# An antibody interface on selenoprotein W

The target is selenoprotein W, a small protein, here from a deuterostome. The binding site is mostly helical, with one stretch rich in acidic side chains, a short loop beside it, and a second helical stretch later in the chain.

Target sequence: MQLCILIIINIVAYLRLKTELEDQFDDLKFEVEATRSVTGYFEVSVNGKLVHSKKGGDGYVDSPSKLEKIVKAVEAAQ

The binder is an antibody Fv, the paired variable domains of a heavy and a light chain.

Starting design: VH: EVQLQQSGAELVKPGASVKLSCTASGFTYTRFQIHWVKQRPEKGLEWIGRIILRRGATKYDPKFQDKATITADTSSNTAYLQLSSLTSEDTAVYYCAGAYTLELDYWGQGTTLTVSS VL: DIQMTQSPASLSASVGETVTITCRASGNVNQFLAWYQQKQGKSPQLLVYNANKLADGVPSRFSGSGSGTQYSLKINSLQPEDFGSYYCQHTYIYPRTFGGGTKLEIK

Numbering runs sequentially along each chain rather than following an antibody convention. Binder residues are marked heavy or light, and unmarked residues belong to the target. The site spans V12 to Q24, the loop residues F25 and D26, and P64 to E75.

All structures and binding outcomes here are predictions, with no affinity measurements behind them. Each candidate is built from the reference, the best design so far, and compared with it.

## The edges of the site

The first candidate carries heavy A57K, in CDR-H2, and is predicted to stabilize the complex. Alanine makes no steady contact here, whereas lysine reaches the target's loop, forming a salt bridge with D26 and a hydrogen bond to the backbone of Q24. A long, positive side chain suits an exposed carboxylate, and this probably outweighs the loss of heavy L102's packing on D23. The candidate becomes the reference.

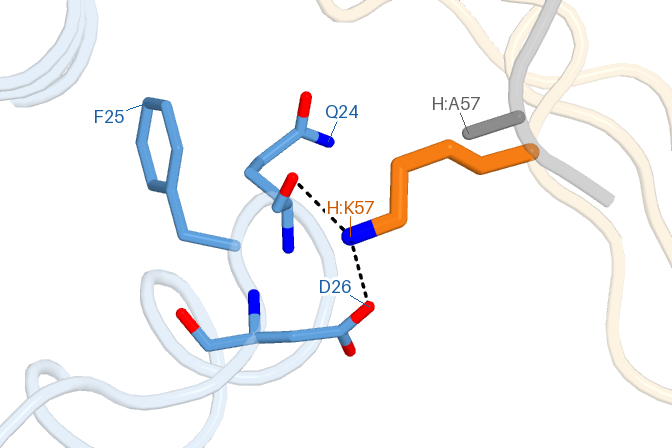
Heavy A57K beside Q24, F25 and D26, with the old side chain in gray, the new one in orange and the target's residues in blue. Here and below, any dashes link polar atoms that lie close in one sampled model; the text goes by what most predictions agree on, which may be fewer bonds.

Heavy E103G, in CDR-H3, comes together with light N30E, in CDR-L1, and the pair is predicted to diminish binding. In the reference, heavy E103 forms a salt bridge with R16 and light N30 rests against L15. Glycine removes the charge partner of R16, while glutamate puts a charge beside a hydrophobic residue. Either could be costly, but the candidate has no reliable pose to examine. Neither change is kept.

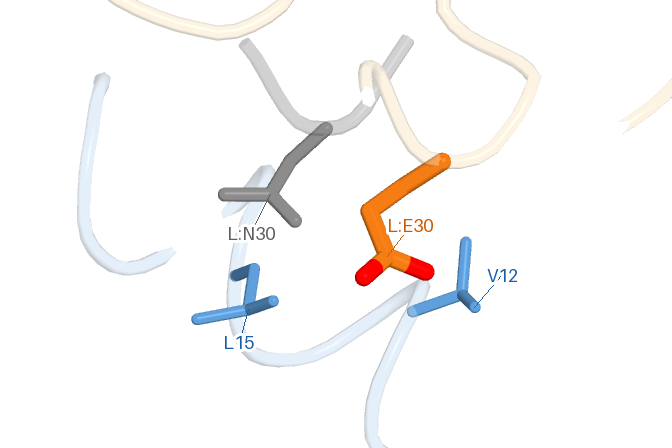
Light N30E with the target's V12 and L15.

## CDR-H1 and CDR-L3

Combining heavy Y29Q with light R96A is predicted to destabilize the complex greatly. The ring of heavy Y29 lies against P64 and E68, and light R96 makes a salt bridge with D23. The candidate gives up both a broad packing surface and a positive charge, and its position on the target becomes uncertain. The cost cannot be divided between the changes, and both are dropped.

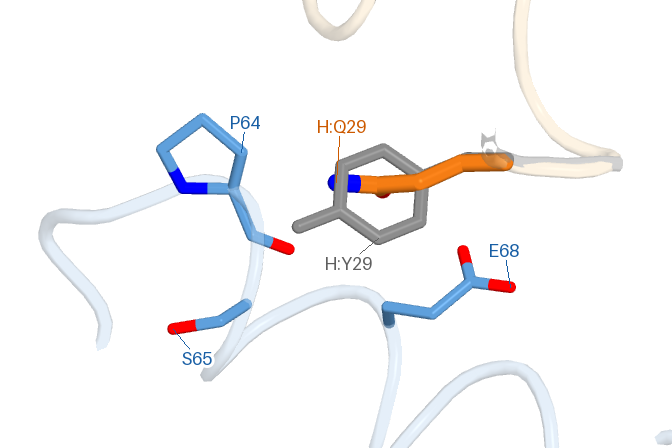
Heavy Y29Q near P64, S65 and E68, with the variant laid onto the earlier design's pose.

Light R96Y, made alone, is predicted to diminish binding sharply. Tyrosine can donate a hydrogen bond, but it cannot replace arginine's charge pairing with D23, and no dependable pose emerges. This isolated change suggests that the salt bridge helps anchor the antibody. The reference keeps its arginine.

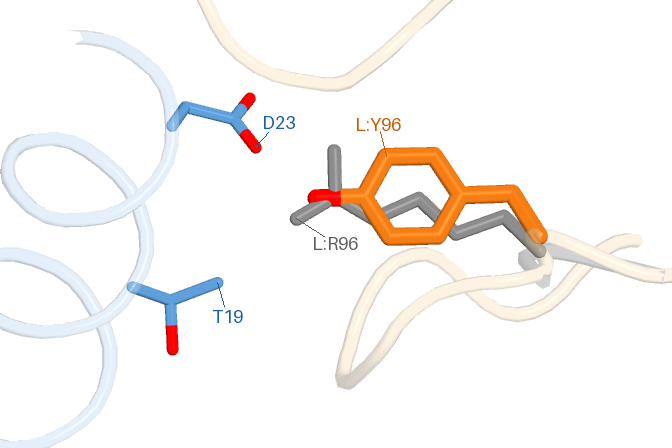
Light R96Y near T19 and D23, with the variant superimposed on the earlier design's pose.

## The helix from V12 to E20

With light Q31P, in CDR-L1, the candidate is predicted to boost binding. The glutamine has no lasting contact with the target, while proline packs against V12. Heavy L102 also regains its contact with D23, although light N30 leaves L15. Proline's nonpolar ring is a good match for valine, and its restricted backbone may steady the loop. This candidate is the new reference.

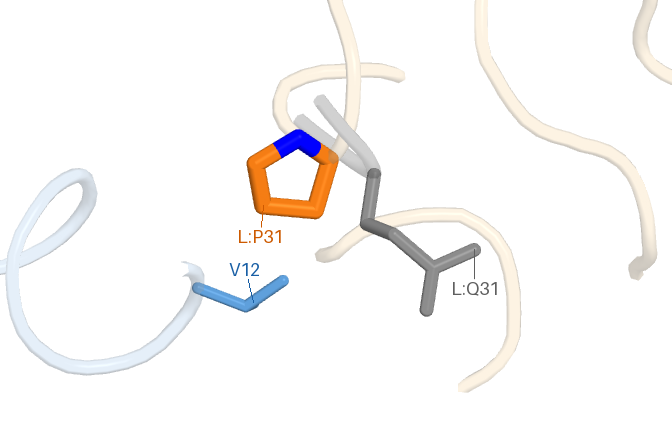
Light Q31P with the target's V12.

Heavy T101N, in CDR-H3, is predicted to leave binding essentially unchanged. Threonine hydrogen-bonds to R16 and packs on E20, whereas asparagine only brushes R16, E20, D23 and L67. The contacts look poorer, so they do not explain the even outcome. Threonine stays.

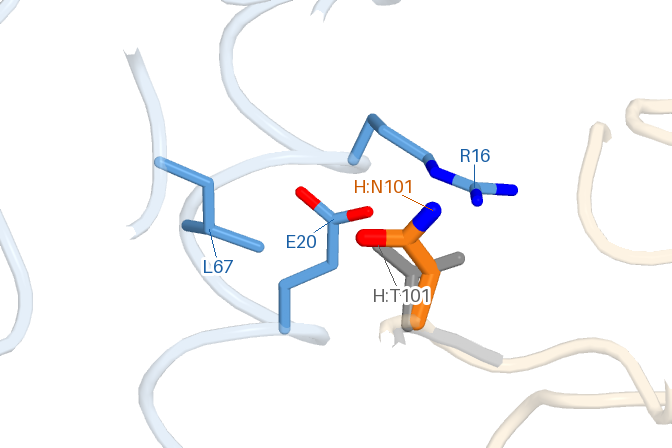
Heavy T101N among R16, E20 and L67.

## Around D23 and Q24

The next candidate pairs heavy R50Y with heavy K57V and is predicted to destabilize the complex severely. Heavy R50 offers D23 a salt bridge and a hydrogen bond to its backbone, while heavy K57 engages D26 and the backbone of Q24. Both replacements are neutral, and valine is also short and unable to hydrogen-bond through its side chain. The pose can no longer be assigned with confidence, plausibly because CDR-H2 loses so much charge opposite an acidic patch. The pair is discarded.

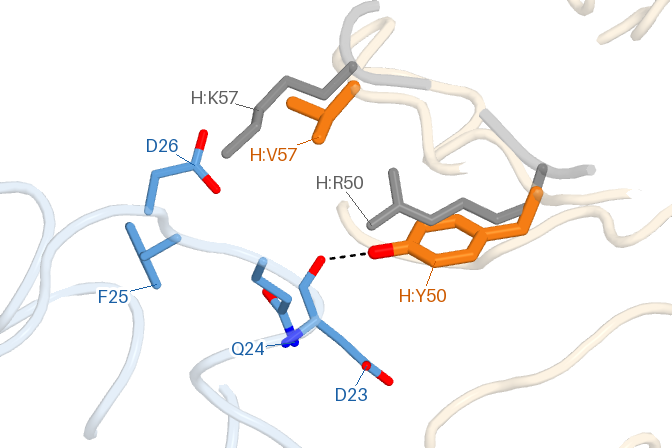
Heavy R50Y and heavy K57V beside D23, Q24, F25 and D26.

A large loss of binding is predicted for light Y92Q together with light R96Y. Light Y92 only grazes T19 in the reference, whereas light R96 pairs with D23. The candidate settles into no clear pose. Since light R96Y has a similar effect alone, it could account for the result, which says little about the glutamine. The reference stands.

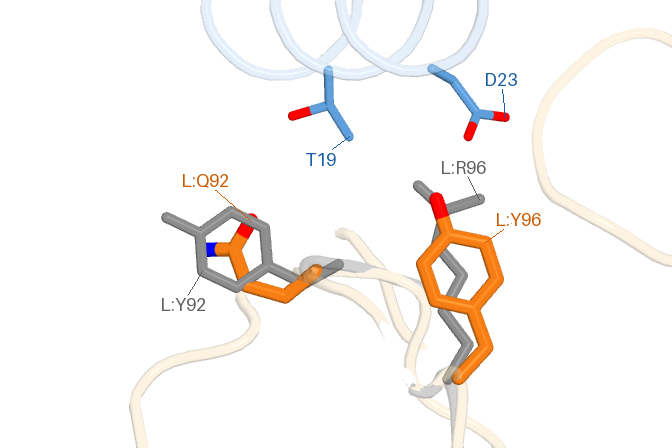
Light Y92Q and light R96Y near T19 and D23, with the variant placed on the earlier design's pose.

Heavy I52W with light R96E is predicted to destabilize the complex markedly. Heavy I52 packs against Q24, where the much larger tryptophan may not fit. At light 96, glutamate replaces the salt bridge to D23 with a like charge that should repel it. Without a trustworthy pose, crowding and repulsion remain inferences, and neither change is carried forward.

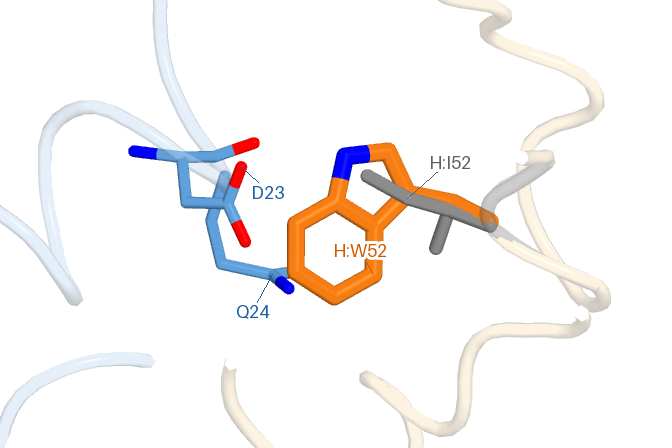
Heavy I52W near D23 and Q24, with the variant laid onto the earlier design's pose.

On its own, light R96H is predicted to diminish binding greatly. Histidine is shorter than arginine and mostly uncharged at neutral pH, so it is a poor substitute in the salt bridge with D23. The placement is again uncertain, and arginine is retained. Every replacement tried here lacks a long, reliably positive side chain, which suggests that reach and charge are what the position needs.

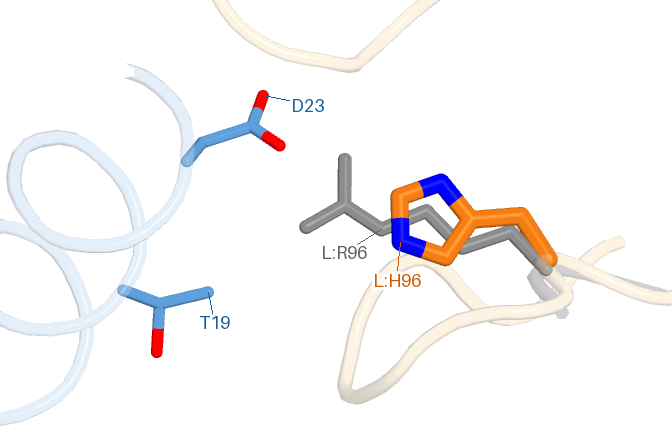
Light R96H near T19 and D23, with the variant overlaid on the earlier design's pose.

## Across both helices and the loop

Light N50S, in CDR-L2, is predicted to make little difference to the stability of the complex. Serine hydrogen-bonds to R16 just as asparagine does, and elsewhere heavy R31 adds packing on E68. Either small polar side chain seems adequate here. With no clear gain, the reference keeps asparagine.

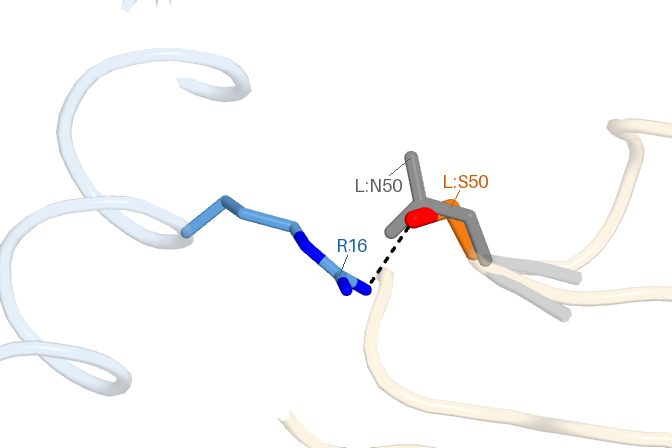
Light N50S with the target's R16.

For heavy R31K, in CDR-H1, predicted binding stays about level. Lysine reproduces arginine's interactions: the salt bridge with E68, packing on Q24, P64 and L67, a hydrogen bond from its own backbone to Q24, and another to the backbone of P64. Nearby, heavy T30 gains a backbone hydrogen bond to E68 and heavy Y100 meets P64, without evident benefit. Arginine's particular head group appears unnecessary, but the change is not adopted.

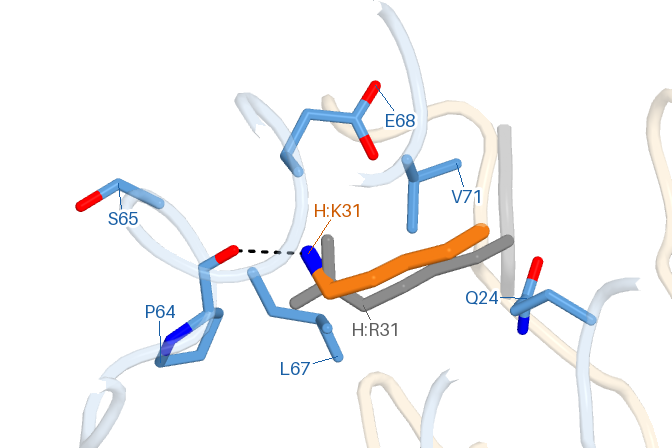
Heavy R31K among Q24, P64, S65, L67, E68 and V71.

Heavy R50Y, this time alone, is predicted to diminish binding. Tyrosine preserves the hydrogen bond to the backbone of D23 but loses the salt bridge. The disturbance spreads: heavy Q33 and heavy L102 let go of D23, and light F32 leaves T19, although heavy K57 gains a hydrogen bond to the backbone of E22. Arginine may therefore help organize its neighbors, and it stays. The loss is milder than with heavy K57V included, suggesting that the valine adds a cost there.

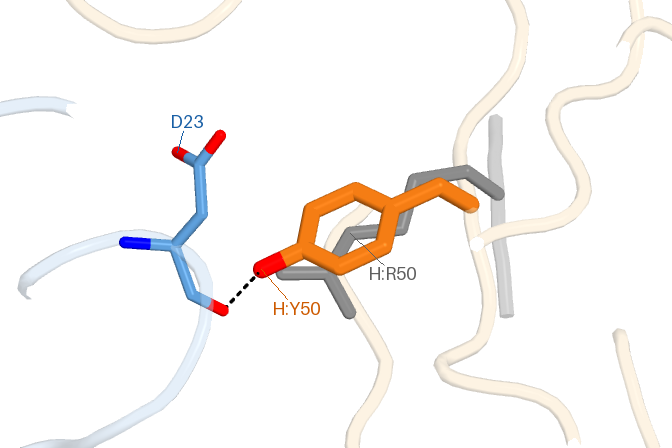
Heavy R50Y with the target's D23.

Heavy R31H and heavy Y100N, made together, are predicted to stabilize the complex substantially. Histidine gives up the salt bridge with E68 but keeps the hydrogen bonds to Q24 and P64, and its packing extends beyond Q24, P64 and L67 to E68 and V71. In CDR-H3, asparagine at heavy 100 packs on P64, where tyrosine has no steady contact.

Elsewhere, heavy T30 adds packing and a backbone hydrogen bond to E68, heavy R54 forms a salt bridge with E75, and heavy L102 loses contact with D23. A compact ring at heavy 31 and a smaller residue at heavy 100 may let the heavy chain sit closer to this helix. Neither change is tested alone, so the credit belongs to the pair, and both enter the reference.

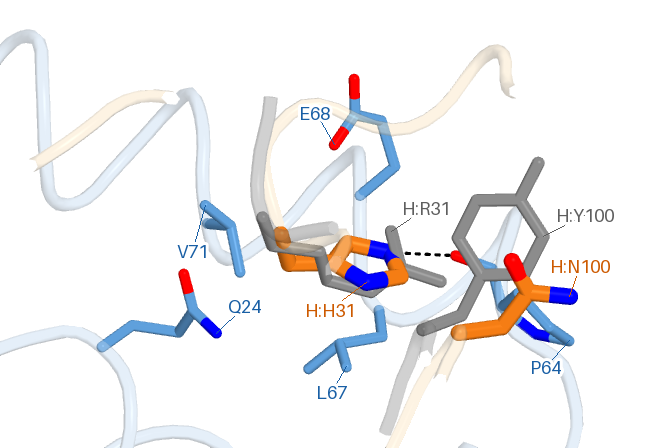
Heavy R31H and heavy Y100N among Q24, P64, L67, E68 and V71.

Heavy K57N is predicted to destabilize the complex. In the current reference, lysine forms a salt bridge with D26, packs on Q24 and hydrogen-bonds to the backbone of D23. Asparagine holds no steady contact, and a new hydrogen bond from heavy R55 to the backbone of Q24 apparently fails to compensate. As with alanine, the side chain is probably too short and lacks the charge to engage D26. Lysine is kept.

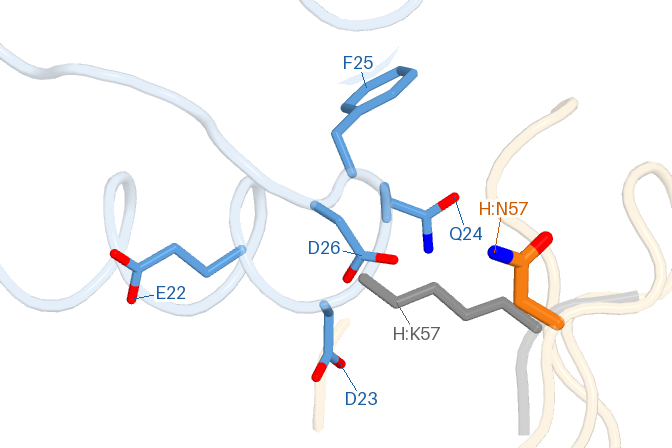
Heavy K57N beside E22, D23, Q24, F25 and D26.

## The whole interface

The best design carries heavy R31H, heavy A57K, heavy Y100N and light Q31P. It is predicted to bind far better than the starting design, and its interface is modelled with confidence.

Final design: VH: EVQLQQSGAELVKPGASVKLSCTASGFTYTHFQIHWVKQRPEKGLEWIGRIILRRGKTKYDPKFQDKATITADTSSNTAYLQLSSLTSEDTAVYYCAGANTLELDYWGQGTTLTVSS VL: DIQMTQSPASLSASVGETVTITCRASGNVNPFLAWYQQKQGKSPQLLVYNANKLADGVPSRFSGSGSGTQYSLKINSLQPEDFGSYYCQHTYIYPRTFGGGTKLEIK

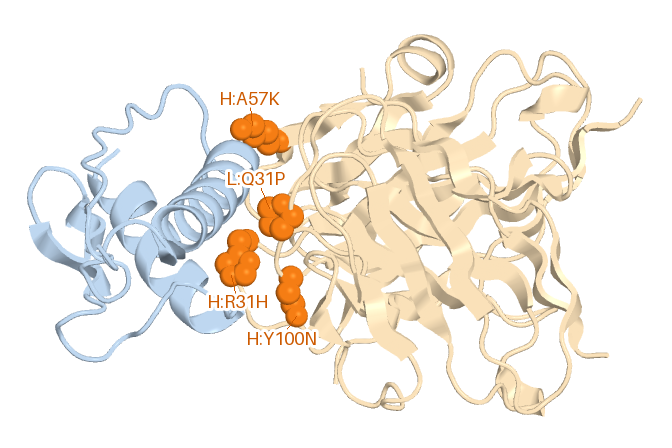
The final complex, with the target in pale blue, the binder in pale orange and the side chains that differ from the start as orange spheres.

The predictions favor long, positive side chains facing the target's acidic patch, above all arginine at light 96 for D23 and lysine at heavy 57 for D26. Arginine is also preferred to tyrosine at heavy 50, although in the final model it holds D23 only through a hydrogen bond to the target's backbone. Heavy Q33 and light Y94 add hydrogen bonds to D23, and heavy R54 and heavy R55 pair with E75, though none of these is tested directly.

From P64 to V71, the models favor close packing, with histidine at heavy 31 and asparagine at heavy 100 taken together, alongside heavy Y29 and heavy T30. On the other helix, they favor proline at light 31 against V12, while light F32 and heavy L102 supply further nonpolar surface. R16 is met by acidic heavy E103 and by small polar residues at light 50 and heavy 101, both of which tolerate the polar swaps tried.

The main things to avoid, on these predictions, are neutralizing or reversing the charge opposite D23 and shortening the side chain that reaches D26.